The starting design was a helical minibinder of 77 residues, modelled with its first and third helices lying against a largely helical surface of an FCD domain-containing protein from Actinomycetes.

Target sequence: MSQPVDHDEPLFPMPPVTEQALRVAVKRLDLTAAVRFETEFHAAWQEAVQTDSTVPMHTFLDRWAVFVALRRHPVRARRLRELEHAAAQAADVATARAKSEEIAALLDEAMREAVA

Starting binder sequence: SEKEKEFIKAIYEEYAKFMAEIFEKDGFTPPKELTEKVLEELLSLPTPLSAYEVLLNLQIAFRRQRKIEEKKTGKGQ

Backbone model:
Amino acid sequence: MSQPVDHDEPLFPMPPVTEQALRVAVKRLDLTAAVRFETEFHAAWQEAVQTDSTVPMHTFLDRWAVFVALRRHPVRARRLRELEHAAAQAADVATARAKSEEIAALLDEAMREAVA
Amino acid sequence: SEKEKEFIKAIYEEYAKFMAEIFEKDGFTPPKELTEKVLEELLSLPTPLSAYEVLLNLQIAFRRQRKIEEKKTGKGQ
């Protein structure tokens, strides 16, 4: 009897892409990341005011939506950590590129979930 | 230090190349000037970014440019 290759149920449904919903999700996933979330929110707000543009706030929301979309899947989150470590340890460009291809596949899945 | 910077630059360029390949499969070719601008900004940071962060910055920048171009096409009717 074979096991499924991918057995990665999400911890919770993808939240709406709003500051408030993403804040709750980030806190559930990673308290250290929750601190960075607040720092980046304030920086994005300040830039938005200084440039009279909503682009910094939309960029902030997109970044954290991808963070949540990826990390709400525990197996993907663990795989990402492993790939990040391997890419950081790479001795040549070809090895770093190969690990980044796997990371980009995870990002592509997360992005589709965040914007769908 | 100079050799390290060149190595990091080469790695970031490969990341950007692969991210562009992903978007090209979906019918969007990122402008070379956009890619160069993003990489210059990331390489100016005092500490190298993780692969995740480099790829994420590229992904978001490419998505935004694609959205801008879709709006121009819609507005140009």
């Amino acid at each position: 009897m074979s096991q499924p290759v991918d057995h990665d149920e999400p911890l919770f449904p993808m939240p709406p892409v709003t500051e408030q919903a993403l804040r709750v999700a980030v806190k559930r996933l990673d308290l250290t990341a929750a601190v960075r979330f607040e720092t980046e929110f304030h920086a994005a707000w300040q830039e938005a005011v200084q440039t009279d543009s909503t682009v910094p706030m939309h960029t902030f929301l997109d970044r954290w939506a991808v963070f949540v979309a990826l990390r709400r899947h525990p197996v993907r989150a663990r795989r990402l950590r492993e790939l990040e470590h391997a890419a950081a340890q790479a001795a040549d460009v070809a090895t770093a590129r190969a690990k980044s291809e796997e990371i980009a596949a995870l990002l592509d899945e997360a992005m589709r979930e965040a914007v769908a | 230090s100079e050799k390290e910077k060149e190595f990091i630059k080469a790695i970031y360029e490969e990341y950007a190349k692969f991210m562009a390949e992903i978007f090209e499969k979906d019918g969007f070719t990122p402008p070379k000037e956009l890619t160069e601008k993003v990489l210059e900004e990331l390489l100016s940071l005092p500490t190298p970014l993780s692969a995740y962060e480099v790829l994420l910055n590229l992904q978001i920048a490419f998505r935004r440019q694609r959205k801008i171009e879709e709006k121009k096409t819609g507005k140009g009717q």

Binder helix 1 ran along the target from Asp92 to Arg112. Helix 3 set Tyr52, Leu55 and Leu56 against a hydrophobic patch that included target Val66, Leu80, Ile103 and Leu107, then continued past target Asp62 and Arg63. All structures and binding changes described here were predicted by a computational model, not observed in experiments.

Each mutant was made from the incumbent, the best binder up to that point, and was compared with it.

## Mutant 1: p.Ala51Tyr

Binder Ala51, at the start of helix 3, only grazed target Glu84, Ala87 and Ile103. Replacing it with tyrosine gave a predicted loss. The tyrosine lay against target Glu84, Ala87 and Ala88, with a backbone hydrogen bond to the glutamate, but binder Tyr52 came away from target Ile103 and Leu107. The extra bulk may have unseated this neighbour.

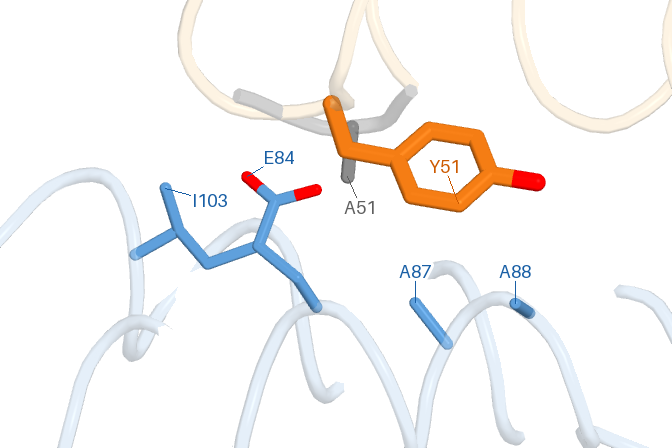
Substitution p.Ala51Tyr, with the old side chain in gray, the new one in orange, and target Glu84, Ala87, Ala88 and Ile103 in blue. These views use one predicted model apiece and draw its polar contacts as dashes; the description keeps to bonds found in a majority of the models.

## Mutant 2: p.Ile11Leu

In binder helix 1, Ile11 rested on target Val93 and Ala96. With leucine there, the mutant was predicted to bind far better and became the incumbent. Leu11 touched only target Val93, so the contacts did not explain the gain. Leucine, which branches farther from the backbone, may simply have suited the helix better.

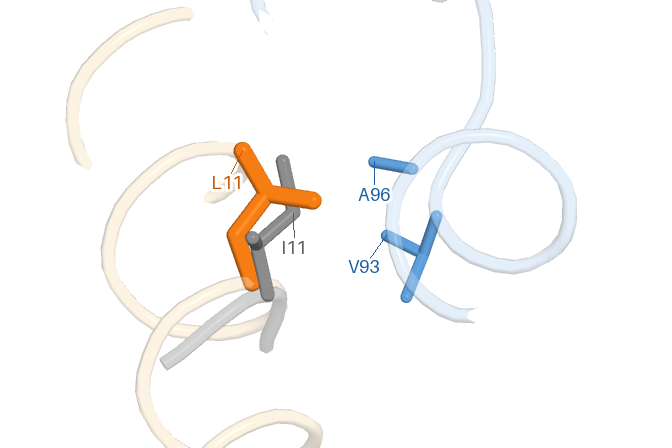
Substitution p.Ile11Leu beside target Val93 and Ala96.

## Mutant 3: p.Glu21Arg

Binder Glu21 formed a salt bridge with target Arg97. Reversing its charge left predicted binding about the same, and the incumbent stayed. The arginine paired with target Glu101 instead, suggesting that this stretch could offer a partner to either charge.

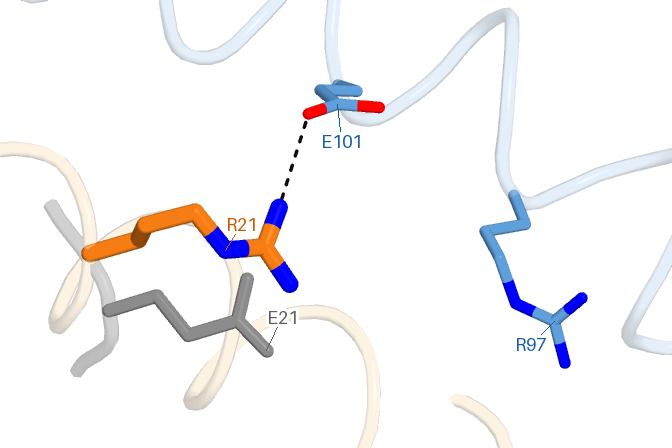
Substitution p.Glu21Arg with target Arg97 and Glu101.

## Mutant 4: p.Phe7Lys

Binder Phe7 covered target Ala91, Asp92 and Val93, where a loop entered a helix. The lysine mutant underperformed in silico. Lys7 found no lasting partner, and the salt bridge from binder Glu53 to target Arg63 disappeared, although binder Asp26 gained one with target Arg112. The cost may have come from lysine itself more than from removal of the ring.

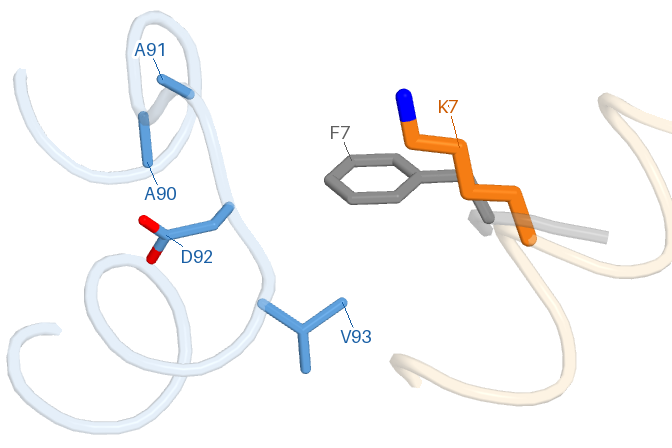
Substitution p.Phe7Lys near target Ala90, Ala91, Asp92 and Val93.

## Mutant 5: p.Leu55Ile and p.Ile60Tyr

On binder helix 3, Leu55 touched target Ser100 and Ile103, while Ile60 met target Asp62 and Arg63. Changing both produced a large predicted loss. Ile55 kept the same partners. Tyr60 leaned on target Arg63 and hydrogen-bonded to its backbone but left target Asp62, and binder Leu56 lost target Val66. The ring may have disturbed the seating of the helix, although neither substitution was tested alone.

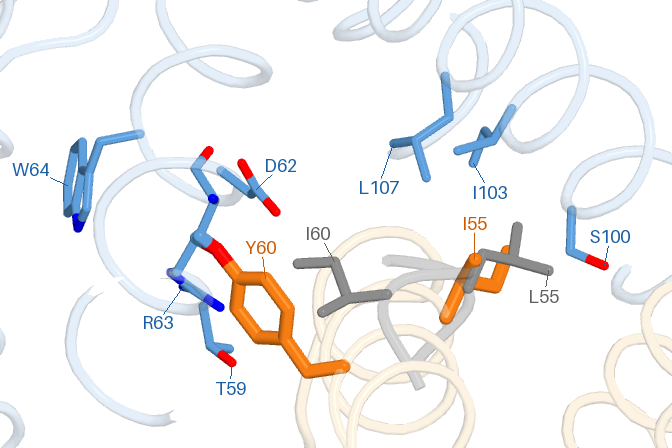
Substitutions p.Leu55Ile and p.Ile60Tyr among target residues including Asp62, Arg63, Ser100 and Ile103.

## Mutant 6: p.Gln59Tyr

Binder Gln59 lay against target Met111. Tyrosine in its place was expected to hurt binding badly. That contact survived, but binder Leu56 parted from target Leu107, and helix 1 exchanged several partners. A rigid ring probably could not replace the slender amide without shifting the surrounding interface.

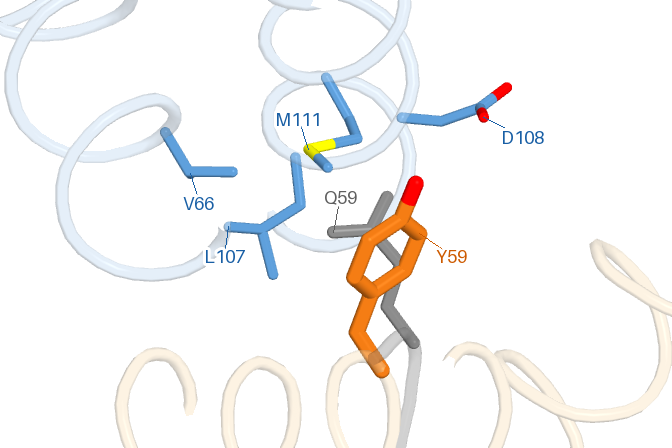
Substitution p.Gln59Tyr with target Val66, Leu107, Asp108 and Met111.

## Mutant 7: p.Tyr52Ile and p.Leu56Trp

Binder Tyr52 hydrogen-bonded to target Arg71 and also touched target Leu80, Glu84, Ile103 and Leu107. Binder Leu56 sat among target Arg63, Val66 and Leu107. The double mutant was far inferior by the score. Ile52 remained on the hydrophobic patch without the hydrogen bond, whereas Trp56 retained only target Leu107. Tryptophan may have been too large for the site, but the two effects were not separated.

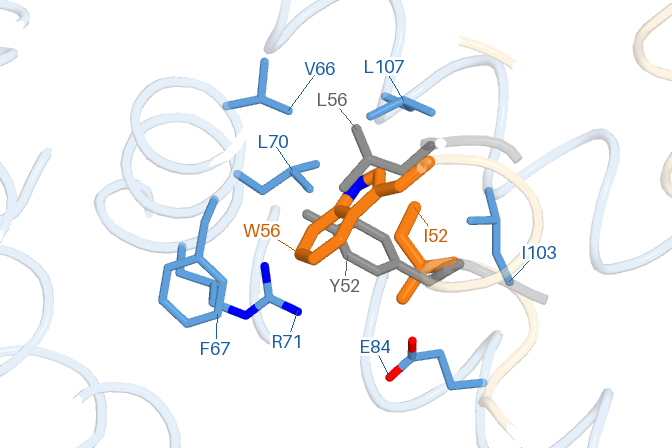
Substitutions p.Tyr52Ile and p.Leu56Trp among target residues including Val66, Leu70, Arg71, Ile103 and Leu107.

## Mutant 8: p.Phe18Asn and p.Asn57Gln

Binder Phe18 spanned target Arg97, Glu101 and Ala104, while binder Asn57 scarcely reached target Arg63. This mutant outperformed the incumbent in silico, and both substitutions were carried forward alongside Leu11. Asn18 hydrogen-bonded to target Ser100 and to the backbone of target Arg97, and binder Met19 and Ile22 settled onto target Ala104. Gln57 stayed peripheral. A small amide matching these polar groups offered a plausible explanation, though the gain belonged to the pair.

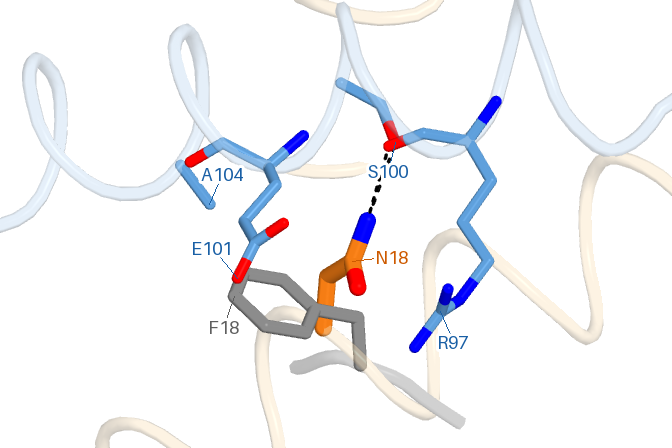
Substitution p.Phe18Asn with target Arg97, Ser100, Glu101 and Ala104.

## Mutant 9: p.Phe7Asn and p.Ser50Arg

Binder Phe7 rested on target Asp92 and Val93, and Ser50, in the binder loop before helix 3, hydrogen-bonded to target Glu84. With both replaced, the design was predicted to bind far worse. It could not be placed reliably on the target, so there were no new contacts to interpret. Arginine may have been too long for the close approach that serine allowed.

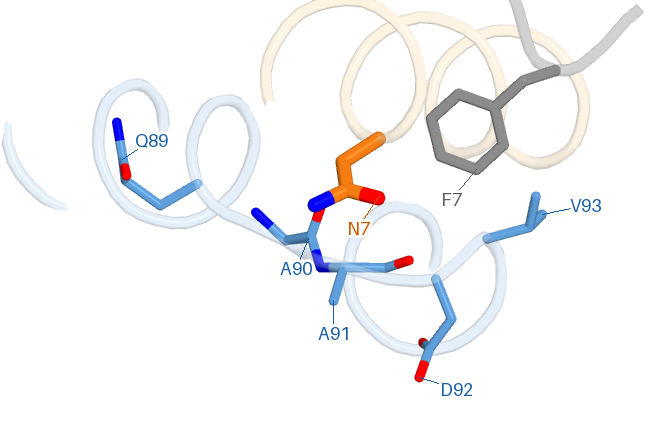
Substitution p.Phe7Asn, with the mutant laid onto the incumbent's pose, near target Gln89 through Val93.

## Mutant 10: p.Phe7Met and p.Glu53Asp

Binder Phe7, on target Asp92 and Val93, was next changed together with binder Glu53, the salt-bridge partner of target Arg63. The result was a virtual tie in silico, and neither substitution was kept. Met7 made no persistent contact, and the shorter Asp53 hardly reached the arginine. Both original interactions therefore appeared dispensable here.

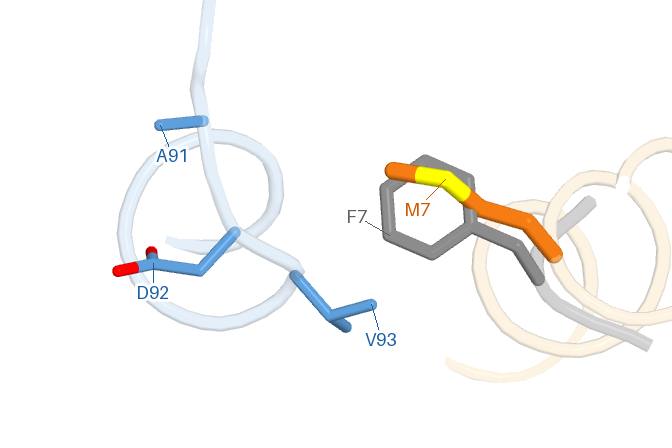
Substitution p.Phe7Met beside target Ala91, Asp92 and Val93.

## Mutant 11: p.Asn18Tyr

Binder Asn18 touched target Glu101 and hydrogen-bonded to target Ser100 and the Arg97 backbone. Returning a ring to this position brought a predicted loss. Tyr18 lay on target Arg97, Glu101 and Ala104, as phenylalanine had, but the hydrogen bonds vanished and binder Met19 and Ile22 left target Ala104. This supported the inference that a compact polar residue seated helix 1 better.

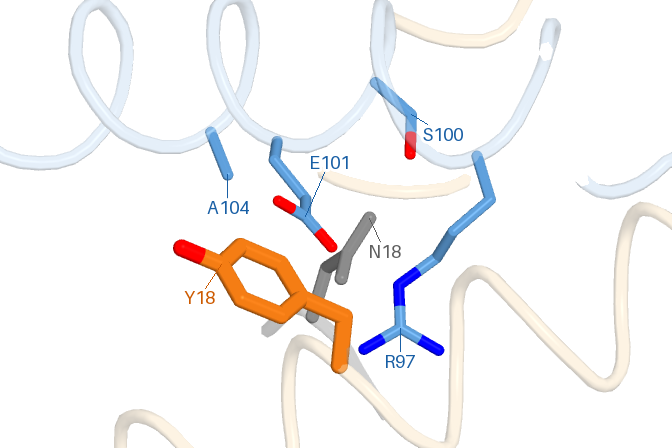
Substitution p.Asn18Tyr with target Arg97, Ser100, Glu101 and Ala104.

## Mutant 12: p.Tyr52Lys

Binder Tyr52 combined hydrogen bonds to target Arg71 and Glu84 with a place on the hydrophobic patch. Lysine was expected neither to help nor to hurt appreciably, and tyrosine was retained. Lys52 lacked those bonds but still touched target Leu80, Glu84, Ile103 and Leu107. Its long hydrocarbon stem apparently stood in for the ring.

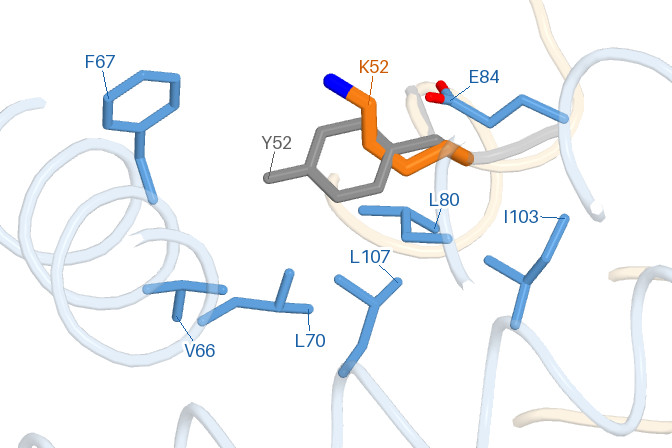
Substitution p.Tyr52Lys among target residues including Leu80, Glu84, Ile103 and Leu107.

## Mutant 13: p.Arg64His

Binder Arg64 touched target Val55 and hydrogen-bonded to target Thr59. The histidine mutant was about level by the score and did not displace the incumbent. His64 only brushed target Val55, suggesting that this edge of the interface contributed little.

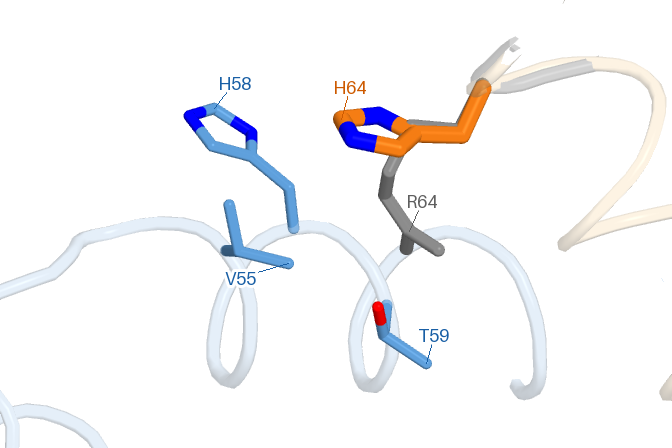
Substitution p.Arg64His near target Val55, His58 and Thr59.

## Mutant 14: p.Tyr15Ser

Binder Tyr15 leaned on target Ser100. Trimming it to serine made little predicted difference, so the incumbent stood. Ser15 hydrogen-bonded to the same target residue, perhaps compensating for the missing ring.

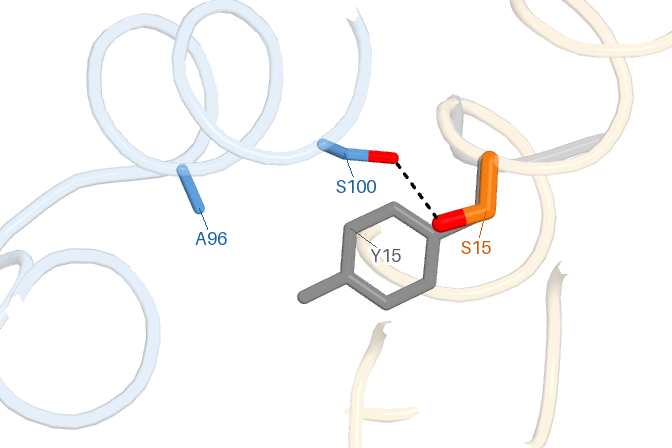
Substitution p.Tyr15Ser beside target Ala96 and Ser100.

## Mutant 15: p.Leu11Met

Binder Leu11 contacted target Val93. The methionine mutant was predicted to bind about as well, and leucine stayed. Met11 reached target Ala96 instead, while binder Phe7 picked up target Ala91. Like leucine, methionine lacks isoleucine's branch next to the backbone, which may have mattered more than the exact partner.

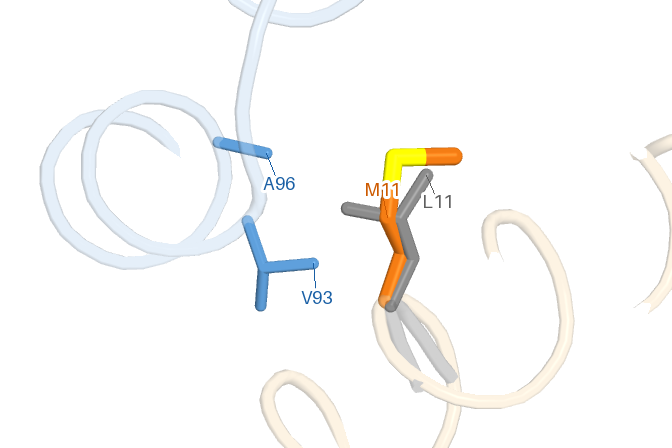
Substitution p.Leu11Met beside target Val93 and Ala96.

## Mutant 16: p.Ile60Trp

Binder Ile60 nestled against target Thr59, Asp62 and Arg63. The tryptophan mutant underperformed severely in silico. Trp60 kept only target Arg63, and binder Leu56 lost target Val66 and Leu107. A new salt bridge from binder Lys67 to target Asp62 did not compensate. As with Tyr60, a large ring seemed to pry helix 3 from its hydrophobic seat.

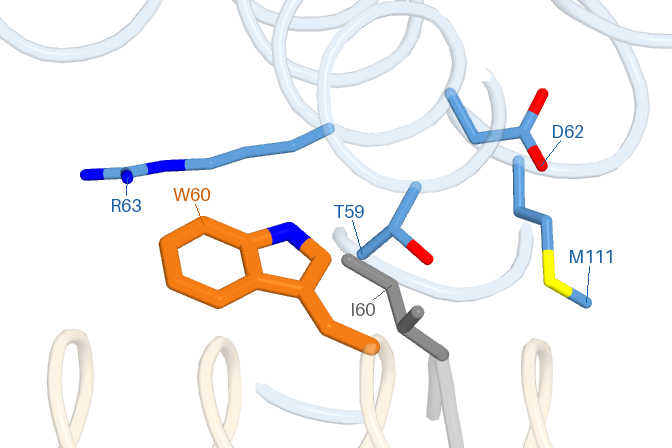
Substitution p.Ile60Trp with target Thr59, Asp62, Arg63 and Met111.

## Mutant 17: p.Asp26Ser and p.Tyr52Lys

Binder Asp26 formed a salt bridge with target Arg112, and binder Tyr52 occupied the hydrophobic patch beside target Arg71. Together the substitutions were roughly neutral by the score and were not adopted. Ser26 had no stable partner, while Lys52 lay on target Leu80, Glu84 and Ile103. Since Lys52 alone had also been neutral, the outlying salt bridge probably added little.

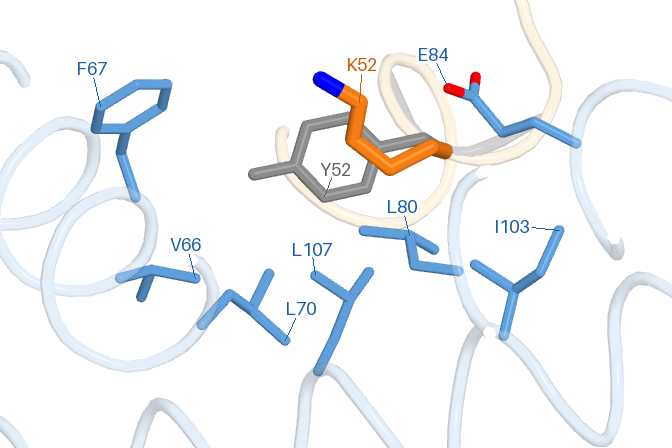
Substitution p.Tyr52Lys in the double mutant, with target residues including Leu80, Glu84, Ile103 and Leu107.

## Mutant 18: p.Phe7Asn and p.Arg64Leu

At opposite ends of the interface, binder Phe7 met target Asp92 and Val93, and binder Arg64 met target Val55 and Thr59. Replacing both left predicted binding essentially unchanged, and the incumbent remained. Asn7 held no lasting contact, and Leu64 kept only target Val55. The tolerance of Asn7 here pointed to p.Ser50Arg as the likelier cause of the loss in mutant 9.

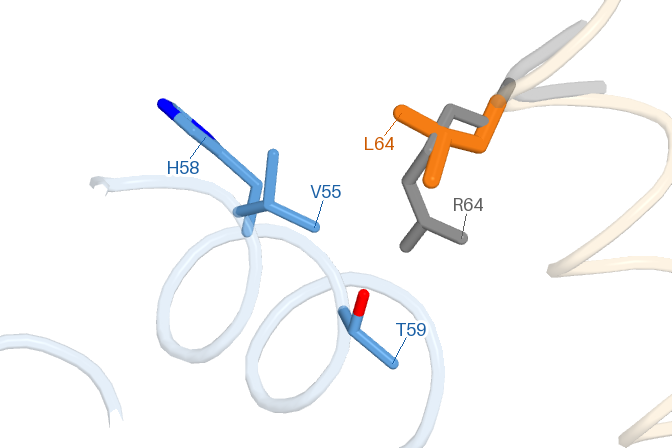
Substitution p.Arg64Leu near target Val55, His58 and Thr59.

## The resulting design

The best design overall was mutant 8, carrying p.Ile11Leu, p.Phe18Asn and p.Asn57Gln. It was predicted to bind far better than the starting design, and its interface was modelled with confidence.

Final binder sequence: SEKEKEFIKALYEEYAKNMAEIFEKDGFTPPKELTEKVLEELLSLPTPLSAYEVLLQLQIAFRRQRKIEEKKTGKGQ

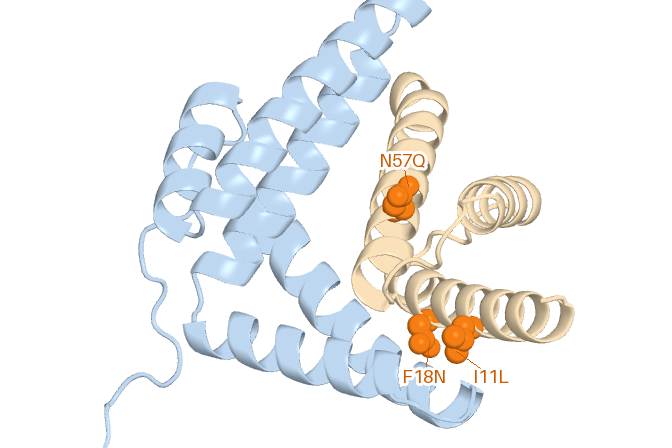
The final complex, with the target in pale blue, the binder in pale orange and the side chains that differ from the start as orange spheres.

On binder helix 1, the predictions favored leucine or methionine at position 11, facing target Val93 and Ala96, and asparagine at position 18, hydrogen-bonding to target Ser100 and the Arg97 backbone. On helix 3, they favored a side chain with ample hydrocarbon surface at position 52, either tyrosine or lysine, and retention of the aliphatic Leu55, Leu56 and Ile60 along with the slender Gln59. Binder Ser50 appeared worth keeping beside target Glu84. Binder Arg63 formed a salt bridge with target Asp62 but was never varied.

Binder positions 15, 21, 26, 53 and 64 tolerated the replacements tried, as did position 7 except for lysine. The predictions disfavored isoleucine at 11, an aromatic ring at 18 and probably arginine at 50. Most consistently, they disfavored added bulk on the contact face of helix 3: every mutant with a new aromatic ring at position 51, 56, 59 or 60, alone or with a second substitution, was predicted to bind worse.